Side-chain substitutions in a minibinder against a bacterial NTF2 family protein

The starting design was a 73-residue minibinder that laid two helices against a bacterial nuclear transport factor 2 family protein. Every structure and binding effect described here was computed, not measured.

Target: MRPTVETLIKQAYTAFNNRDIDAVLMLMTPDVHWPNGWEGGYVEGHDDVRAYWTRQWKELDPYVQPISIHQREDEKIVVNVRQQVKDKHGKPLFNGMVKHIYTIESGLIKSMEIEY

Starting design: SRKEELQQLANFYALRIRISQRRLRRMVRAFIRSAGTRSPEEQDRELEAIIDFKARIQRFYRMYRRIRRELEQ

On the binder's first helix, Phe12, Leu15 and Ile19 gathered around the target's Trp38, while Arg16 and Ser20 hydrogen-bonded to the target backbone at Gly37 and Trp38, respectively. The binder's Arg22 and Arg26 formed salt bridges with the target's Glu59. From the second helix, Phe53, Arg56 and Phe60 met the target loop around Glu39.

The first round swapped in phenylalanine 12 to serine, arginine 22 to tyrosine, arginine 56 to phenylalanine and phenylalanine 60 to isoleucine, and the binder ended up far weaker in prediction. No reliable pose emerged. Serine offers little to the target's aromatic Trp38, Phe94 and Tyr116, and tyrosine cannot keep the salt bridge to its Glu59, so several losses may have combined.

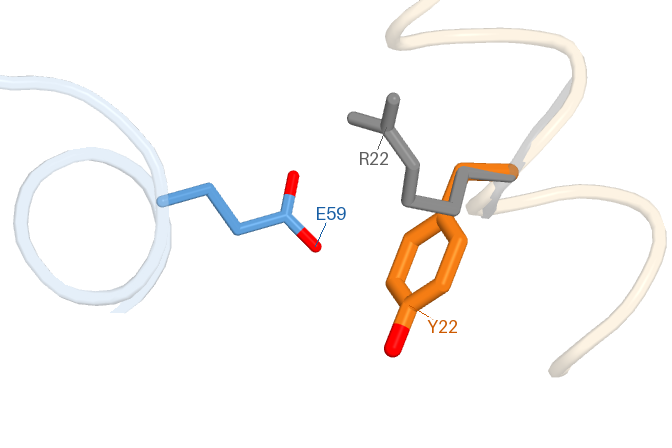
Arginine 22 to tyrosine near the target's Glu59, overlaid on the earlier pose, with the old side chain gray, the new one orange and target residues blue. Dashes in these pictures mark polar contacts in a single prediction; the discussion ignores those that don't recur across predictions.

The binder bearing arginine 16 to isoleucine and phenylalanine 53 to histidine was predicted to engage the target much less tightly than the starting design. Its placement was uncertain. Isoleucine cannot replace arginine's hydrogen bond to the target's Gly37, a plausible but unisolated cause.

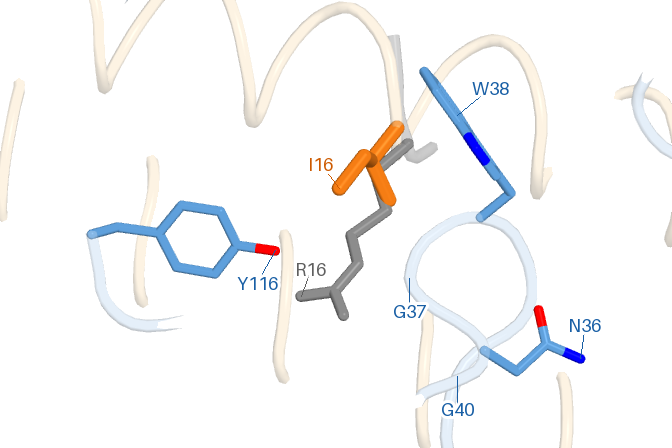
Arginine 16 to isoleucine beside the target's Gly37, Trp38 and Tyr116.

With serine 20 to alanine included, the binder was expected to underperform the starting design. Removing the hydroxyl cost the hydrogen bond to the target's Trp38 backbone, and alanine made no lasting contact in exchange.

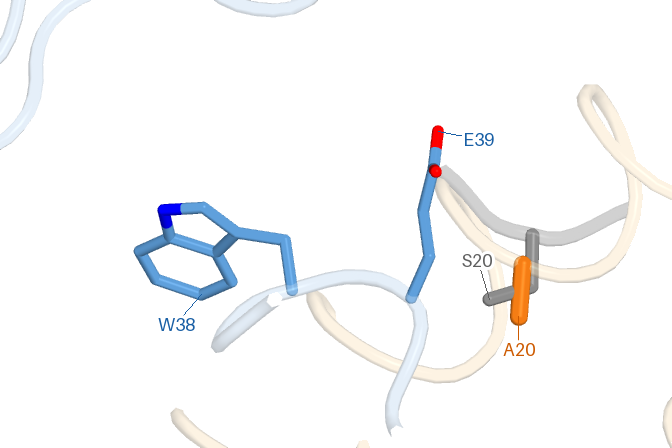
Serine 20 to alanine beside the target's Trp38 and Glu39.

Swapping in arginine 16 to glutamate and arginine 26 to histidine gave a far weaker predicted binder, with no dependable pose. Glutamate cannot donate a hydrogen bond to the target's Gly37, and mostly neutral histidine is a poor partner for its Glu59.

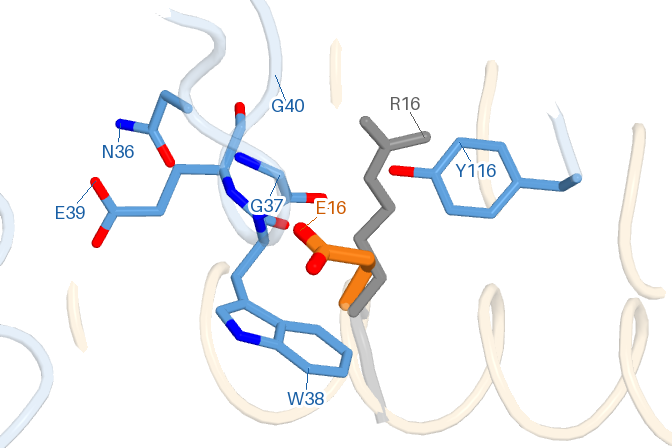
Arginine 16 to glutamate near the target's Gly37 and Trp38, overlaid on the earlier pose.

The binder bearing asparagine 11 to threonine and phenylalanine 53 to isoleucine engaged the target more tightly in the model and became the working design. Asparagine had grazed the target's Phe94, and threonine also brushed its Leu93. Isoleucine gave up phenylalanine's contact with the target's Glu39, while the binder's Arg22 settled against the target's Glu59. These small shifts did not clearly explain the gain.

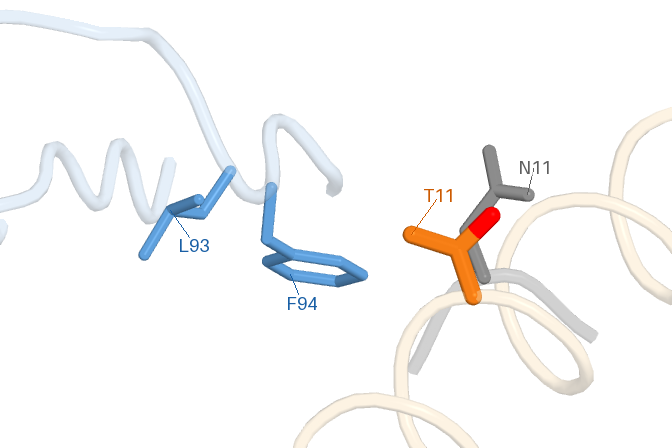
Asparagine 11 to threonine beside the target's Leu93 and Phe94.

As long as serine 20 to phenylalanine and phenylalanine 60 to proline were included, predicted binding fell far short of the working design. No trustworthy pose was found. A bulky ring may not fit where serine met the target's Trp38 backbone, and proline tends to break helices.

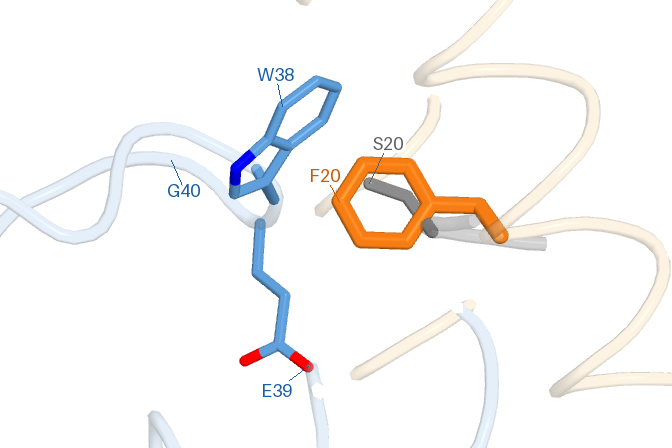
Serine 20 to phenylalanine beside the target's Trp38, Glu39 and Gly40.

The next round swapped in leucine 15 to methionine, arginine 16 to phenylalanine, arginine 22 to methionine and arginine 23 to threonine, leaving a much weaker computed binder. It adopted a different pose, with none of these positions steadily touching the target. Losing polar links to the target's Gly37 and Glu59 together may have unseated it.

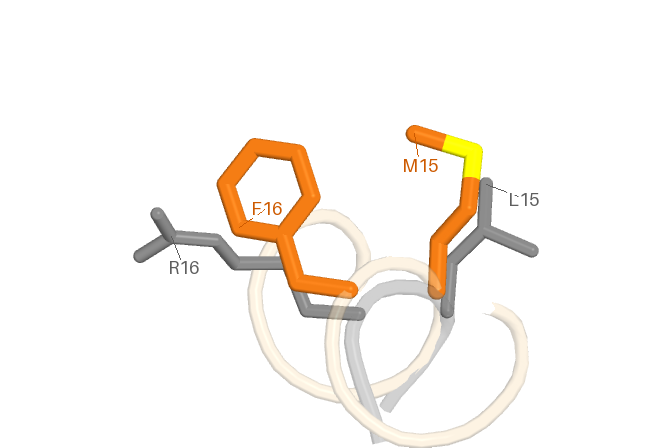
Arginine 16 to phenylalanine and leucine 15 to methionine, with the old binder overlaid on the new pose and no target residue close enough to draw.

The binder bearing leucine 9 to phenylalanine, threonine 11 to isoleucine, phenylalanine 12 to leucine and phenylalanine 60 to tyrosine was predicted to hold less tightly than the working design. Positions 9 and 12 kept their partners, and isoleucine rested on the target's Phe94. Tyrosine traded contact with the target's Glu39 for a hydrogen bond to its Gly40 backbone. The contacts left the decline unexplained.

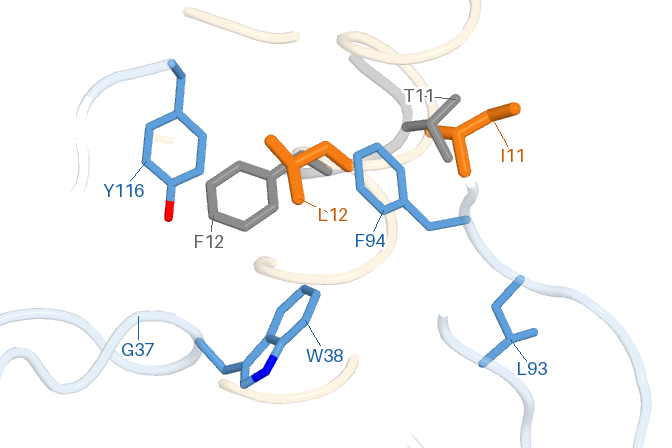
Phenylalanine 12 to leucine and threonine 11 to isoleucine near the target's Trp38, Leu93, Phe94 and Tyr116.

With arginine 56 to asparagine included, the binder was expected to outbind the working design, and replaced it. Both side chains lay against the target's Gly40, but the backbone hydrogen bond moved from Gly40 to Glu39. The binder's Ile53 now reached that glutamate, although its Arg22 lost some contact with the target's Glu59. A shorter, less flexible donor probably let the second helix sit more snugly.

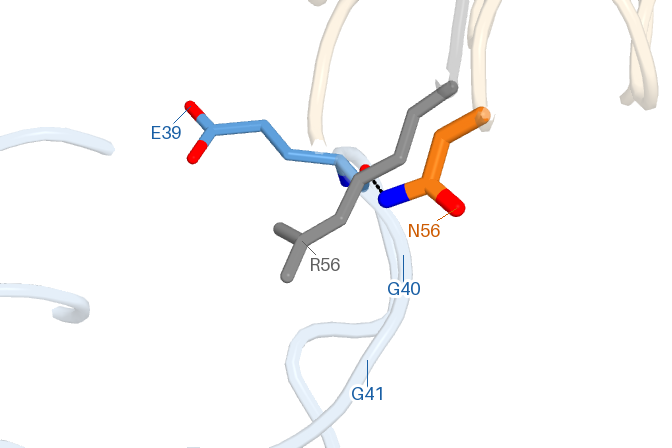
Arginine 56 to asparagine beside the target's Glu39, Gly40 and Gly41.

Swapping serine 20 to alanine into this design left predicted binding about the same, and serine stayed. The hydrogen bond to the target's Trp38 disappeared again, with alanine skimming Trp38 and Glu39. That bond's value apparently depended on the surrounding interface.

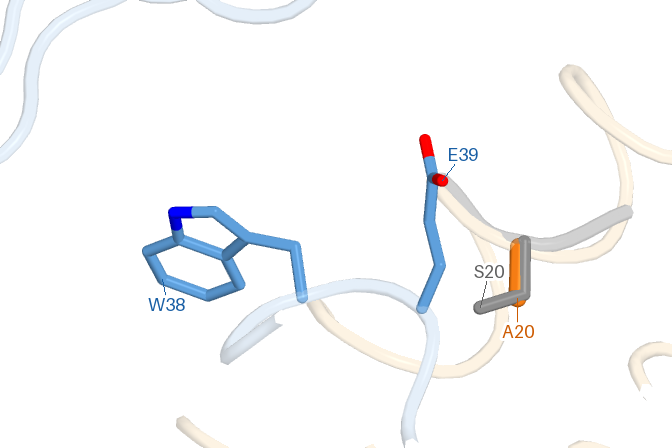
Serine 20 to alanine next to the target's Trp38 and Glu39.

The binder bearing threonine 11 to asparagine, leucine 15 to tyrosine, arginine 16 to glutamate and phenylalanine 60 to tyrosine engaged far less tightly in the model. It sat differently, and none of the new side chains held a contact. Both Leu15 and Arg16 had leaned on the target's Trp38, so changing them together may have disrupted that anchor.

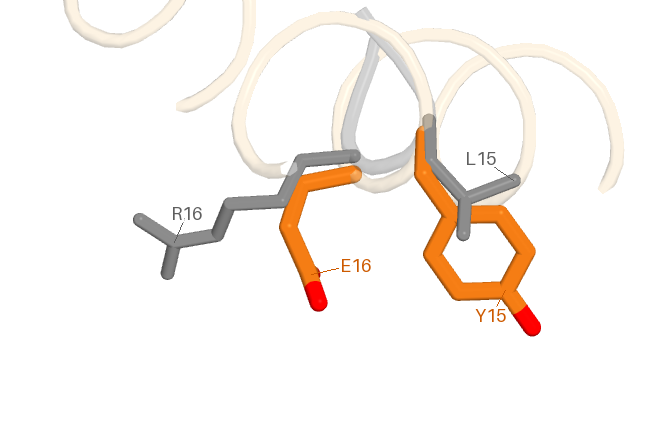
Arginine 16 to glutamate and leucine 15 to tyrosine, with the old binder overlaid on the new pose and no target residue in range.

As long as glutamine 8 to valine, phenylalanine 12 to valine, arginine 16 to tyrosine and arginine 22 to histidine were included, the binder was predicted to trail the working design badly. Its pose was unresolved. Valine may be too short to span the target's aromatic patch, and both arginines' polar links were put at risk.

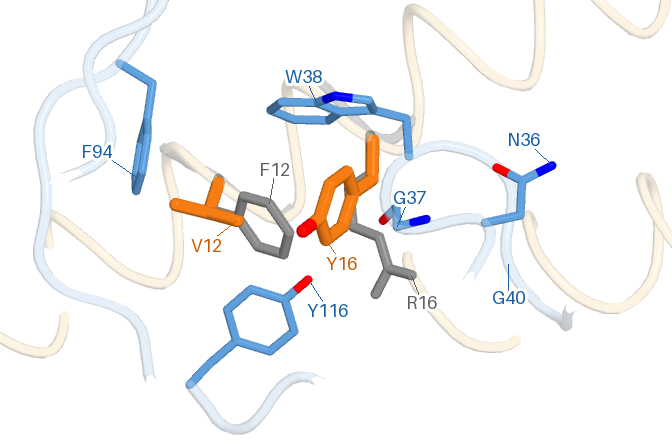
Phenylalanine 12 to valine and arginine 16 to tyrosine near the target's Gly37, Trp38, Phe94 and Tyr116, overlaid on the earlier pose.

Swapping in leucine 9 to valine, serine 20 to glutamate, arginine 23 to glutamine and asparagine 56 to arginine produced a far weaker predicted binder without a convincing pose. This undid the favorable change at 56, and glutamate at 20 would bring negative charge near the target's Glu39.

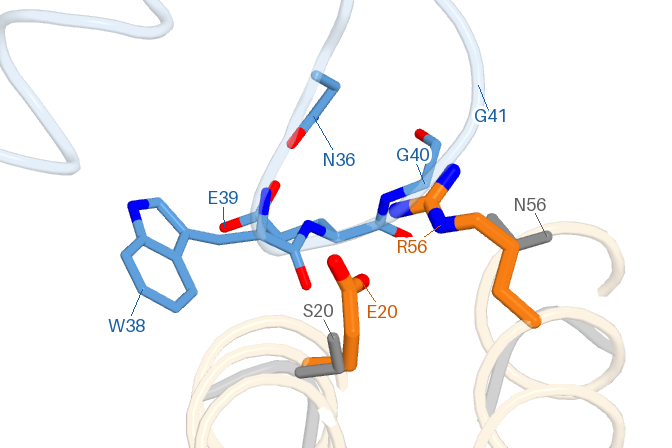
Asparagine 56 to arginine and serine 20 to glutamate near the target's Trp38, Glu39 and Gly40, overlaid on the earlier pose.

The binder bearing phenylalanine 12 to leucine, arginine 16 to methionine, arginine 22 to phenylalanine and phenylalanine 60 to tyrosine was computed to engage much less tightly. It shifted pose, and all these positions lost steady contact. Nonpolar replacements could not reproduce the arginines' bonds to the target's Gly37 and Glu59, which may explain the move.

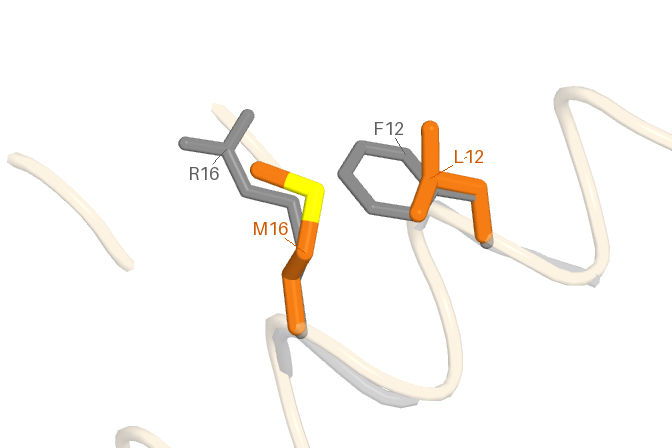
Phenylalanine 12 to leucine and arginine 16 to methionine, with the old binder overlaid on the new pose and no target residue near enough to show.

With glutamate 5 to arginine included, the binder was expected to track the working design closely, and the substitution was dropped. Neither side chain steadily touched the target, though the binder's Leu9 sat more firmly on the target's Tyr116.

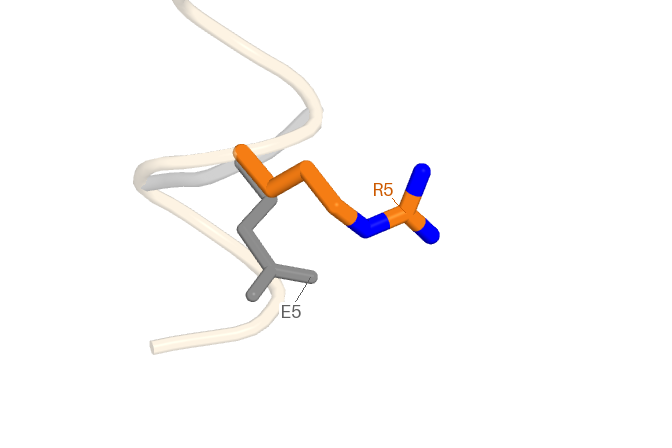
Glutamate 5 to arginine, with no target residue close enough to draw.

Swapping in glutamine 8 to glutamate, phenylalanine 12 to leucine, arginine 22 to lysine and arginine 26 to glutamate gave a stronger predicted binder, the new working design. Glutamate 8 rested on the target's Gly96, which glutamine had only grazed. Leucine kept phenylalanine's aromatic partners, and lysine lay against the target's Glu59, preserving that salt bridge. The binder's Leu9 and Arg16 gained packing on the target's Tyr116, as did its Thr11 on the target's Phe94. Closer seating may have outweighed position 26 exchanging a salt bridge for likely repulsion from the target's Glu59, but no single substitution could be credited.

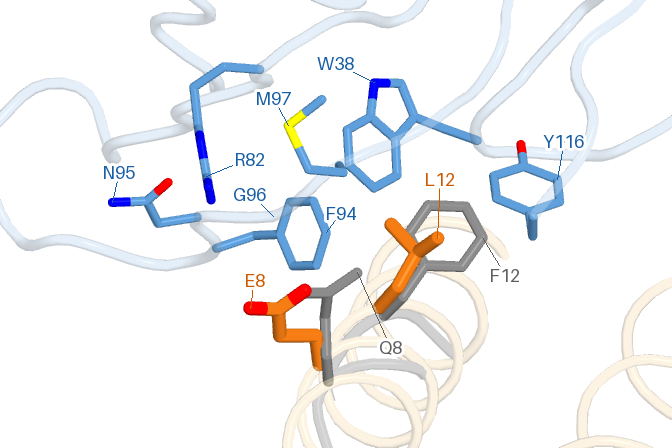
Phenylalanine 12 to leucine and glutamine 8 to glutamate near the target's Trp38, Phe94, Gly96 and Tyr116.

The binder bearing glutamate 8 to aspartate and leucine 12 to lysine was predicted to engage far less tightly. The pose changed, and both positions lost their contacts. Burying lysine's charge among the target's aromatic rings would probably be costly, and the shorter aspartate might not reach its Gly96.

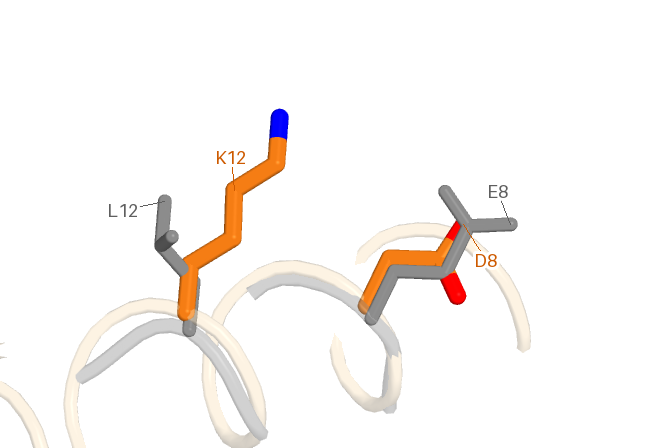
Leucine 12 to lysine and glutamate 8 to aspartate, with the old binder overlaid on the new pose and no target residue within reach.

As long as arginine 25 to valine was included, predicted binding stayed close to the working design's, and arginine was retained. Neither residue made a sustained target contact, consistent with a position outside the interface.

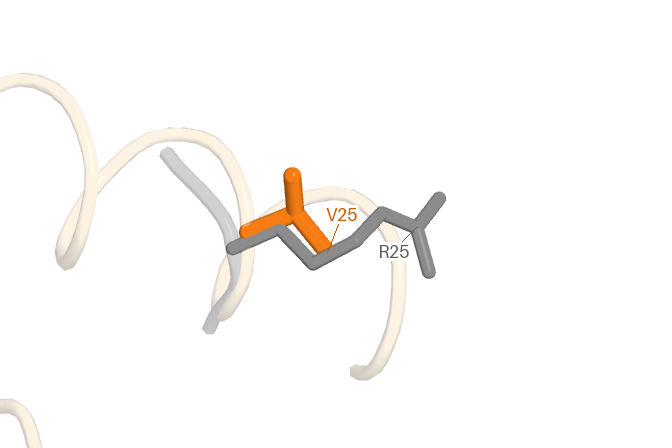
Arginine 25 to valine, with no target residue near enough to show.

The best design overall carried Glu8, Thr11, Leu12, Lys22, Glu26, Ile53 and Asn56. It had a confidently modelled interface and was predicted to bind far better than the start.

Final design: SRKEELQELATLYALRIRISQKRLREMVRAFIRSAGTRSPEEQDRELEAIIDIKANIQRFYRMYRRIRRELEQ

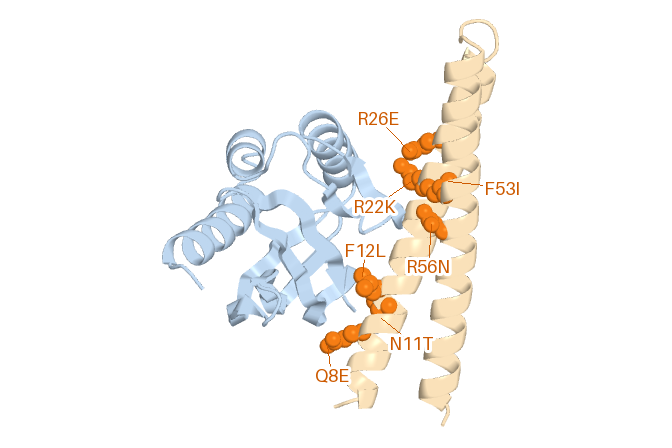
The final complex, target pale blue and binder pale orange, with side chains that differ from the start as orange spheres.

For this target, the predictions favored hydrophobic side chains at binder positions 12, 15 and 19 around the target's Trp38, with leucine or phenylalanine at 12 also reaching its Phe94 and Tyr116. They favored arginine at 16, bonding to the target's Gly37 backbone, and a positive charge at 22 facing its Glu59, whereas position 26 could do without one. Position 20 suited a small residue, with serine the safer choice. On the second helix, asparagine beat arginine at 56, with Ile53 and Phe60 resting on the target's Glu39.

The predictions argued against replacing the binder's Arg16, putting small or charged residues at 12, placing bulk or an acid at 20, and swapping Phe60 for proline or tyrosine. Those changes always came with others, so their individual costs remained inferences.